Nanobody variants against a CHRD domain-containing protein

The target was a CHRD domain-containing protein from Bacillales: MSTFKATLRGSHEVPPVRTNATGNAKFHYHKERRQLKFELTVCNISRVTQADIHLGRSGENGPVVAVLFGPSKFGITVKRGVVSGVLRACDLVGPLRGKTIYDLVCQIREGNTYVNVHTVRHPDGAIRGQIRRCK

The starting nanobody, numbered sequentially along its chain, was: QVQLQESGGGLVQPGGSLRLSCTASESEFLLLGMGWYRQISGKERELVARIWVETGKTDYSDSVKGRFTITRDNTKNTVYLQMNSLKRGDTAVYYCNALFGVRKSKLKIWGQGTQVTVSS

Modelled complex:
């Protein structure tokens, strides 16, 4: 099965965000189950309102295609937090609405997706990372 | 705003006891469970004990079974870890953690940690 990762930093935002917050994401594609499992770790971050996957290459901003966490009214502040779950076709939104998890994975393999973490202070994103294949 | 407040650490002699407490702030998300992890110097965090809110079921690591007991105050989102018969190998930073349900996802958070030192 295919695995993917993202390293999230404020310097990866467009425009860049100065922050001590960091994160990483791991994804496991289960083709037979038509699922994409995920685990998103965030550290030293204030008032997280949402985390999601967007279409877009490095340096580009693009639309949300799946929500990983949230929305949260007040935002979650943590020294360390881990969000985990499973994406299925019914969780896809925006340009991928009505498409399959395979279609999302195709975008990931083409380098056309990133993970973004939104906060009250940075509603367009505080930390971001391109999703890339492991190994 | 979700935050964990830990207390109760300190220095104790081998064979002694300590009681840790942790309170989770009120949350817009459903609290599923609370527990304790520890980090022994030079090692990764490991589960020590966990209690599930809905069922009251507890899980313990083998290294603490029979010596540590986790309990929950159902009215306060507070858990306690009673640590008896402490050994030098129990020396670690102990982190409270909480698990929440968030729509179709789960959120796990950790507190700042409290030092427990077992030394003669």
């Amino acid at each position: 099965m295919s695995t993917f990762k993202a390293t999230l930093r404020g310097s990866h935002e467009v425009p860049p965000v100065r922050t001590n917050a960091t994160g990483n994401a791991k994804f496991h594609y289960h083709k037979e189950r038509r699922q994409l499992k995920f685990e998103l770790t965030v550290c030293n971050i204030s008032r997280v309102t949402q985390a999601d996957i967007h279409l877009g290459r490095s340096g580009e901003n693009g639309p949300v295609v799946a929500v990983l966490f949230g929305p949260s009214k007040f935002g979650i502040t943590v020294k360390r937090g881990v969000v985990s779950g499973v994406l299925r076709a019914c969780d896809l939104v925006g340009p991928l609405r009505g498409k399959t998890i395979y279609d999302l994975v195709c975008q990931i393999r083409e380098g056309n997706t990133y993970v973004n973490v939104h906060t009250v202070r940075h509603p367009d994103g505080a930390i971001r990372g391109q999703i890339r294949r492991c190994k | 705003q979700v935050q964990l407040q830990e207390s109760g650490g300190g220095l104790v002699q081998p064979g002694g006891s300590l009681r840790l407490s942790c309170t989770a702030s009120e949350s817009e998300f459903l609290l599923l469970g609370m527990g304790w992890y520890r980090q022994i110097s030079g090692k990764e965090r490991e589960l020590v004990a966990r209690i599930w809110v809905e069922t009251g079921k507890t899980d313990y690591s083998d290294s603490v079974k029979g010596r540590f007991t986790i309990t929950r105050d159902n009215t306060k989102n507070t858990v306690y870890l009673q640590m008896n018969s402490l050994k030098r190998g129990d020396t670690a930073v102990y982190y409270c953690n909480a698990l929440f349900g968030v729509r179709k996802s789960k959120l796990k958070i950790w507190g700042q940690g409290t030092q427990v030192t077992v030394s003669s």

All structures were computed, and outcomes reflect predicted interface scores, not measured affinities.

(1) The starting binder received Phe100Tyr/Ser105Ala/Lys106Ser/Lys108Gln in CDR3. Phe100 had no stable target contact, Ser105 hydrogen-bonded to the backbone of target Leu68, and Lys106 and Lys108 paired backbone to backbone with target Ser84 and Val82. The variant was superior by the score and became the working design. Both backbone pairings persisted, Ala105 lay lightly against target Phe38, Leu68 and Val83 to Gly85, and Tyr100 gained no partner. Removing two lysines may have eased repulsion from the basic target, although no mutation was isolated.

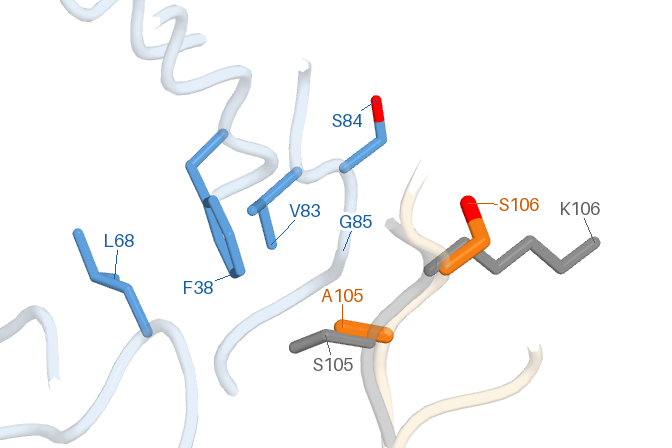
Ser105Ala/Lys106Ser near target Phe38, Leu68 and Ser84, with old side chains gray, new ones orange and target residues blue. Only one of the repeated predictions is pictured each time, with dashes for its possible hydrogen bonds; the description keeps to bonds found in a majority of the models.

(2) Tyr100Phe/Ser106Asn altered a residue without stable target contacts and the backbone partner of target Ser84. The pair was predicted to impair binding. Asn106 kept the backbone bond and Phe100 remained unengaged, so the contacts did not explain the loss.

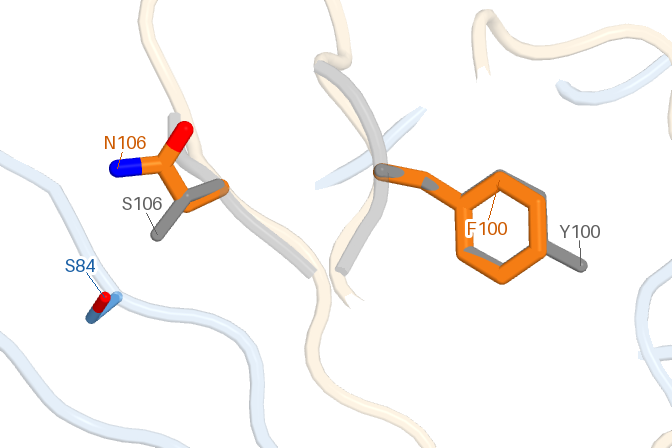
Tyr100Phe/Ser106Asn with target Ser84.

(3) In Leu107Tyr/Gln108Pro, the replaced leucine had grazed target Phe69, Val82 and Val83, and the glutamine had paired with the Val82 backbone. This variant was far inferior by the score and could not be placed reliably. Proline lacks an amide hydrogen and may have disrupted the strand pairing, while tyrosine may have crowded it.

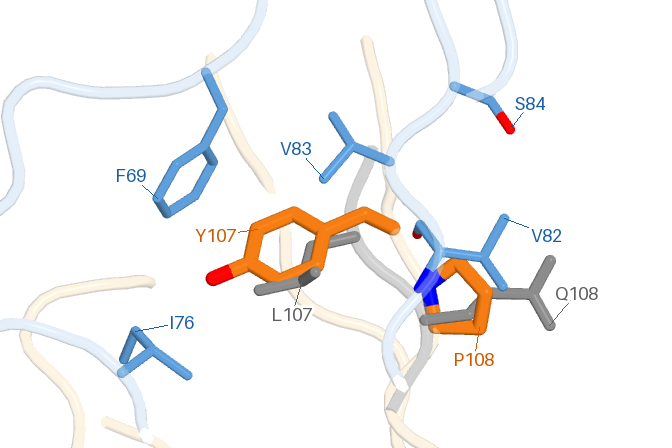
Leu107Tyr/Gln108Pro, overlaid on the earlier pose, with target Phe69, Val82 and Val83.

(4) Glu28Gln/Phe29Pro/Val102Pro/Leu107Ile spanned CDR1 and CDR3. Glu28 had hydrogen-bonded to target Ser72 and the Lys73 backbone, and Phe29 had rested against target Phe69, Ser72 and Ile76. Val102 and, more lightly, Leu107 also met target Phe69. Predicted binding was severely impaired, and no dependable complex emerged. Loss of the aromatic ring and the constraints of two prolines were plausible causes.

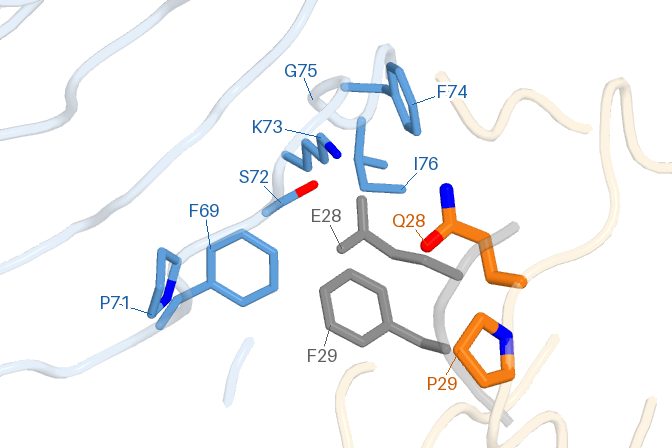
Glu28Gln/Phe29Pro, overlaid on the earlier pose, with target Phe69, Ser72, Lys73 and Ile76.

(5) Glu28Asp/Lys104Glu/Ser106Tyr/Leu107Ile changed the lysine that formed a salt bridge with target Asp91, along with residues contacting target Ser72, Ser84 and Phe69. By the score, the result was far inferior, and its binding mode was uncertain. Glutamate would be expected to repel Asp91, and the shorter aspartate may not have reached the Ser72 loop.

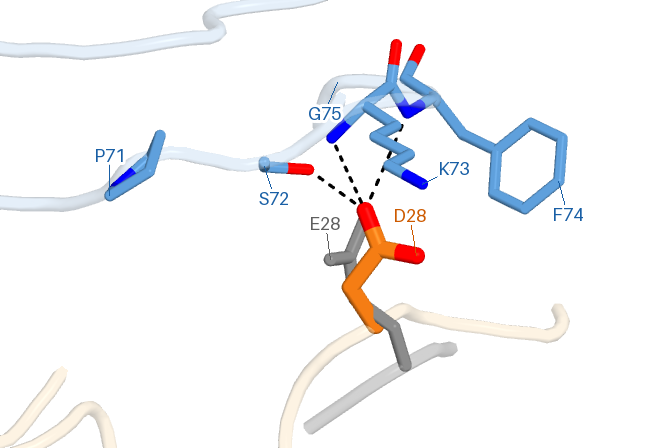
Glu28Asp beside target Pro71 to Gly75.

(6) Phe29Thr/Val102Arg/Lys104His/Ser106Phe replaced two side chains resting on target Phe69 and the partners of target Asp91 and Ser84. The combination was predicted to impair binding greatly. The binder shifted, leaving Thr29 and Arg102 with only glancing contacts and breaking the bond from Glu28 to target Ser72. His104 made a backbone bond to target Val86 in place of the salt bridge, and Phe106 stayed paired with Ser84. Backbone pairing apparently could not compensate for the lost side-chain interactions.

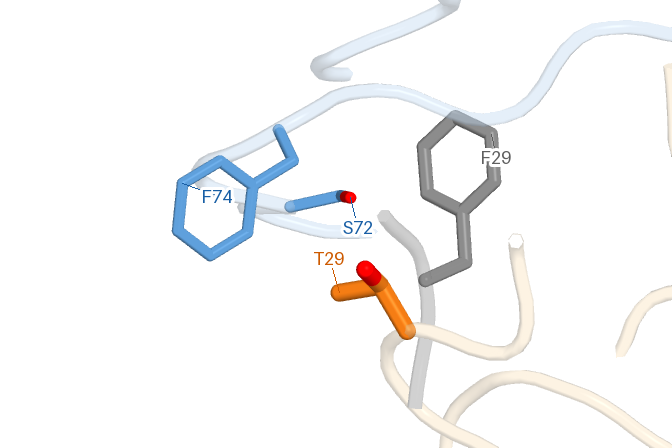
Phe29Thr near target Ser72 and Phe74, with the old binder overlaid on the new pose.

(7) Ser27Tyr/Glu28Met was confined to CDR1, where Ser27 brushed target Ile76 and Glu28 bonded to target Ser72 and Lys73. The score rated it far inferior. Tyr27 settled against Ile76, but Met28 made no lasting contact and binder Phe29 lost its packing with Ser72. The added nonpolar contact probably could not replace the hydrogen bonds of the carboxylate.

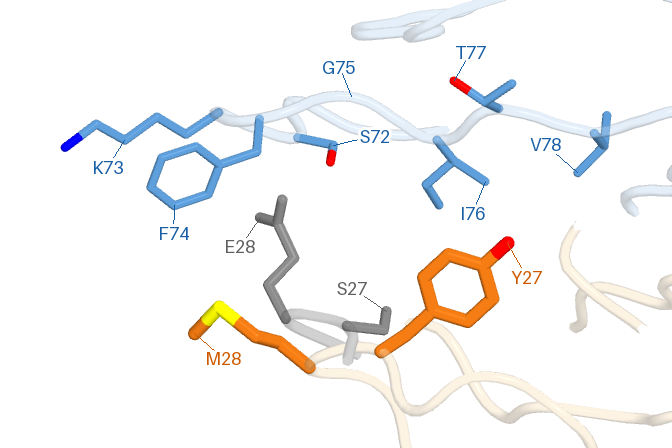
Ser27Tyr/Glu28Met along target Ser72 to Val78.

(8) Phe29Val/Val102Pro/Lys104Val/Ser106Ala again changed two residues covering target Phe69 and those bonded to target Asp91 and Ser84. A large impairment of binding was predicted, with no trustworthy placement. Valine can neither match the reach of a phenyl ring nor form a salt bridge, so two anchors may have weakened together.

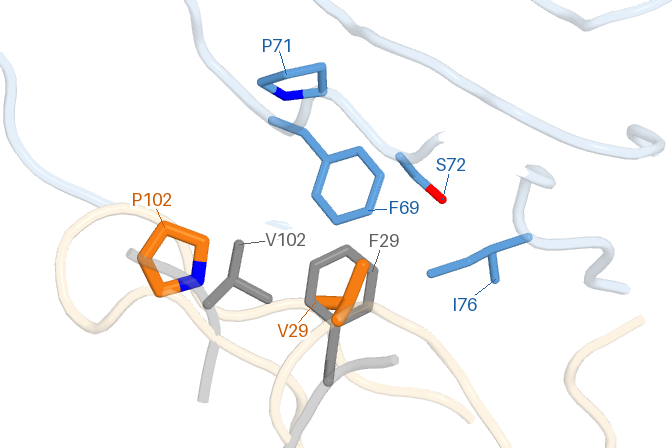
Phe29Val/Val102Pro with target Phe69, Ser72 and Ile76.

(9) Glu28Asp/Val102Leu/Ser106Asn/Ile109Lys replaced residues that contacted target Ser72, Phe69, Ser84 and Val78, respectively. The variant scored as far inferior, and its contacts could not be assigned. A charge introduced beside nonpolar Val78 and a shortened acid in CDR1 were possible contributors.

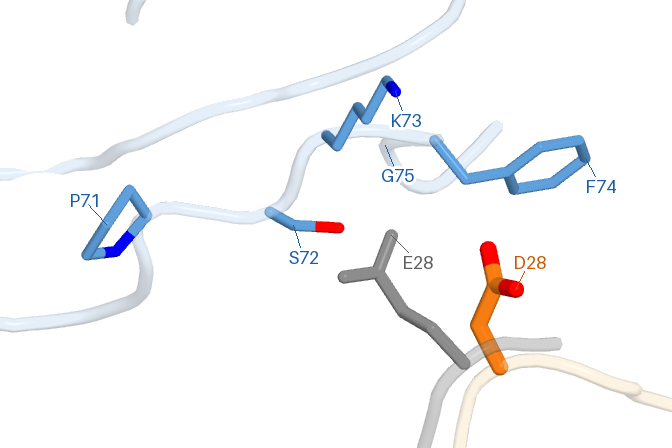
Glu28Asp facing target Ser72, Lys73 and their loop neighbors.

(10) Glu28Leu/Leu107Phe exchanged the acid bonded to target Ser72 and Lys73 and the leucine lying loosely beside target Phe69, Val82 and Val83. These mutations were predicted to impair binding sharply, leaving the orientation unresolved. A leucine side chain cannot accept hydrogen bonds, and phenylalanine may have fitted poorly beside the target strand.

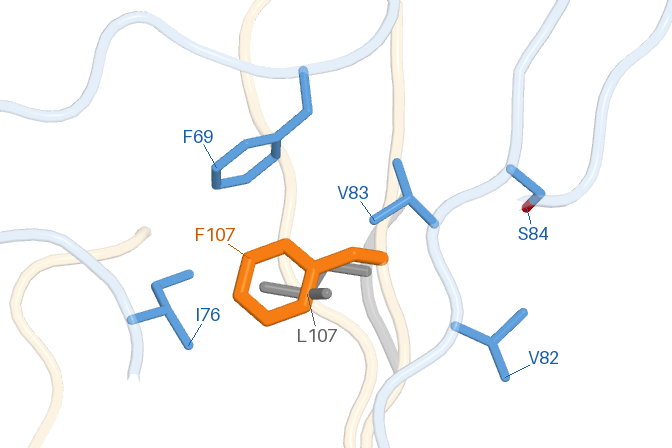
Leu107Phe with target Phe69, Ile76, Val82 and Val83.

(11) Lys104Asn/Ala105Tyr/Ser106Thr/Leu107Asn rewrote a CDR3 stretch whose residues met target Asp91, Leu68, Ser84 and Phe69 in turn. It proved far inferior by the score and gave no credible complex. Besides the lost positive charge, tyrosine may have been too large for the space alanine had occupied.

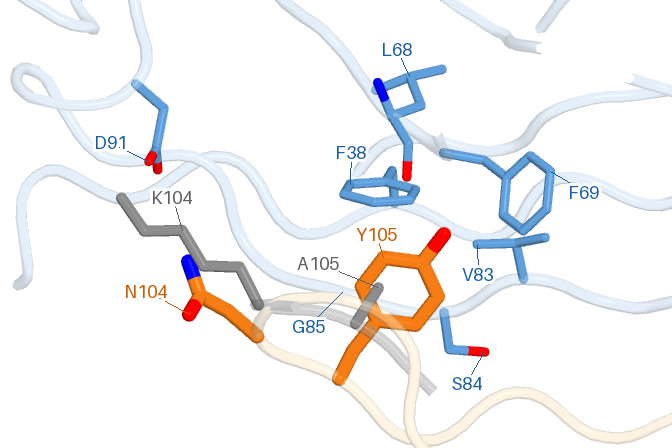
Lys104Asn/Ala105Tyr, overlaid on the earlier pose, with target Phe38, Leu68 and Asp91.

(12) Phe29Trp/Ser106Ile enlarged the ring lying against target Phe69, Ser72 and Ile76 and the residue paired with target Ser84. Binding was predicted to be impaired. Both new residues kept those contacts, and binder Trp110 gained packing with target Val82. However, binder Glu28 lost its bond to target Lys73, and binder Val2 its packing with target Lys79. The larger indole may have nudged CDR1, although an effect of Ile106 could not be excluded.

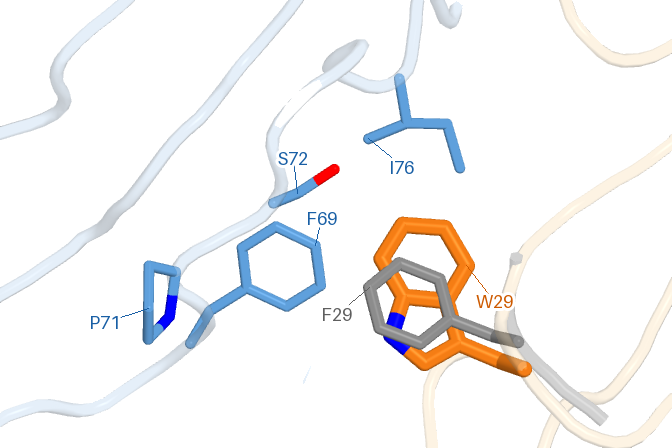
Phe29Trp among target Phe69, Pro71, Ser72 and Ile76.

(13) Phe29Tyr/Ser106Asn/Leu107Ile/Ile109Val altered two neighbors of target Phe69 and the partners of target Ser84 and Val78. The variant was far inferior by the score, with no well-defined binding geometry. Because each substitution was conservative, the result suggested that the nonpolar contacts depended on shape as well as hydrophobicity.

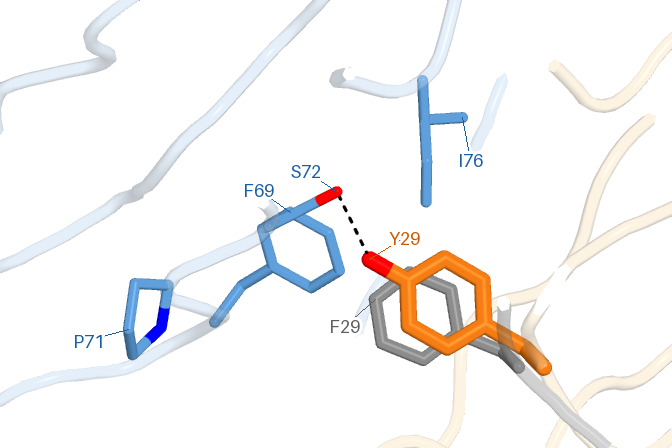
Phe29Tyr with target Phe69, Pro71, Ser72 and Ile76.

(14) Ala105Pro/Ser106Thr changed the alanine near target Phe38 and Leu68 and the serine paired with target Ser84. It was predicted to impair binding severely, and the binder could not be positioned with confidence. Proline may have distorted the backbone entering the strand pairing, although its effect was not separated from that of threonine.

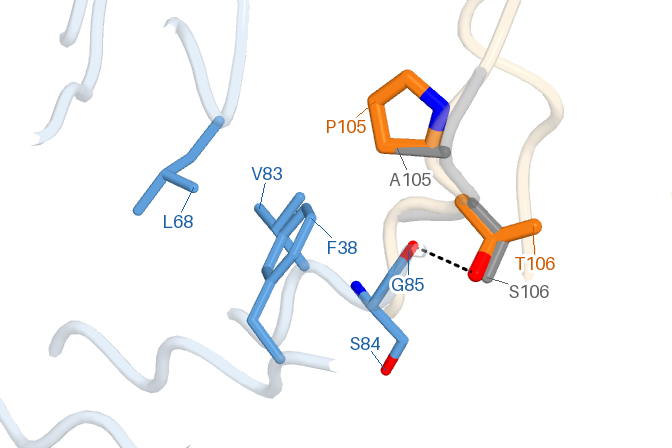
Ala105Pro/Ser106Thr near target Phe38, Leu68 and Ser84.

(15) Lys57Arg/Gly101Arg changed one residue in CDR2 and one in CDR3, neither in stable contact with the target. Superior by the score, this variant became the working design. Neither arginine formed a persistent contact, so the interface offered no direct explanation. Replacing glycine might have restricted CDR3 flexibility, but neither mutation was tested alone.

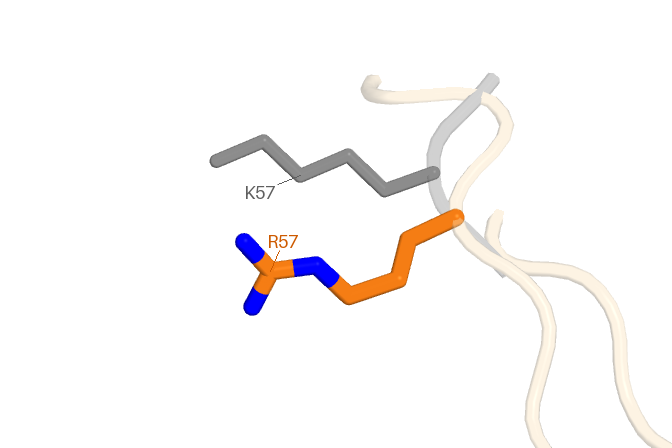
Lys57Arg, with no target residue near enough to be drawn.

(16) Lys104Gln/Leu107Thr/Gln108Asp/Ile109Lys was made in the new working design. There, Lys104 bridged to target Asp91 while lying near target Arg88, Leu107 skimmed target Phe69 and its surroundings, Gln108 paired with target Val82, and Ile109 leaned on target Ile76 and Val78. Predicted binding was greatly impaired, and no reliable arrangement was found. Losing the salt bridge while making two hydrophobic positions polar was a likely reason.

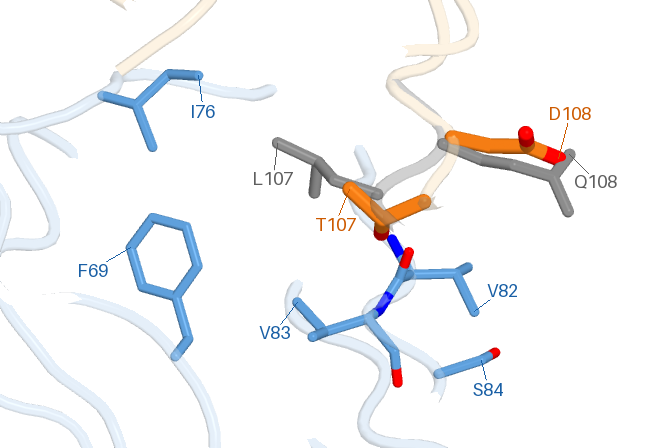
Leu107Thr/Gln108Asp, overlaid on the earlier pose, with target Phe69, Ile76 and Val82.

(17) Ala105Ser/Ser106Lys restored the starting residues where alanine grazed target Leu68 and serine paired with target Ser84. The variant was comparable by the score and was not adopted. Ser105 regained its bond to the Leu68 backbone, and Lys106 kept the pairing. This suggested that the gain in variant 1 owed more to Phe100Tyr or Lys108Gln, although the background now differed.

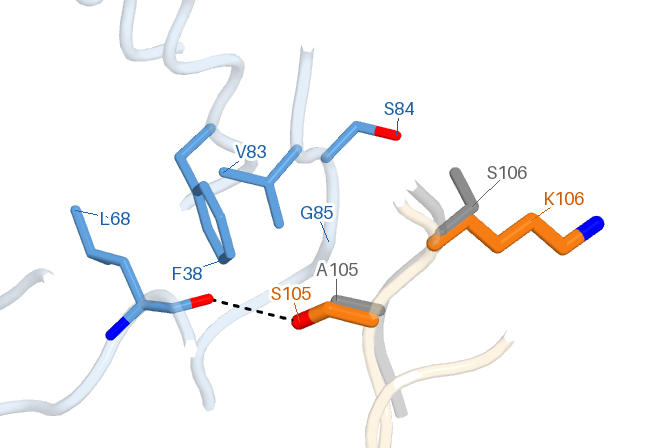
Ala105Ser/Ser106Lys near target Phe38, Leu68 and Ser84.

Variant 15 was the best design overall and was far superior to the start by the score. It carried Lys57Arg/Phe100Tyr/Gly101Arg/Ser105Ala/Lys106Ser/Lys108Gln: QVQLQESGGGLVQPGGSLRLSCTASESEFLLLGMGWYRQISGKERELVARIWVETGRTDYSDSVKGRFTITRDNTKNTVYLQMNSLKRGDTAVYYCNALYRVRKASLQIWGQGTQVTVSS

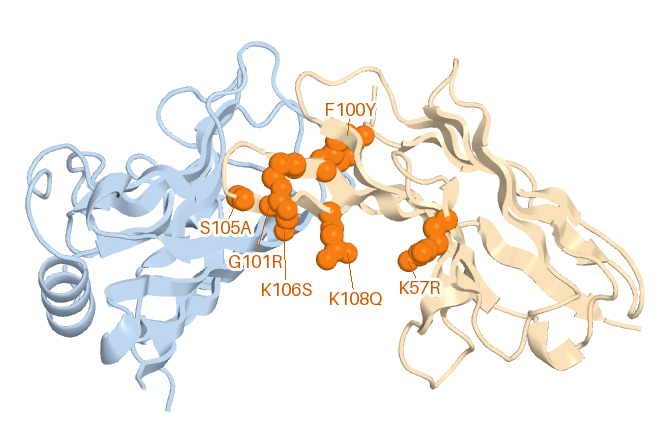
The final complex, with the target pale blue, the binder pale orange and side chains differing from the start as orange spheres.

The predictions favored a binder that paired its backbone at positions 106, 108 and 110 with target Ser84, Val82 and Arg80. Nonpolar side chains flanked this pairing: binder Phe29 and Val102 on target Phe69, binder Ile109 on target Ile76 and Val78, and binder Leu107 lightly touching the same patch. The favored polar anchors were glutamate at 28, reaching target Ser72, and lysine at 104, reaching target Asp91. Position 105 accepted a small alanine or serine, accompanied by serine or lysine, respectively, at 106.

Predicted gains came from combinations that left these anchors intact. The predictions disfavored every variant with proline at 29, 102, 105 or 108, tyrosine at 105 or lysine at 109, and every one that replaced binder Glu28, Phe29, Lys104 or Leu107. Because mutations were always made in groups, these preferences for individual positions remain inferences.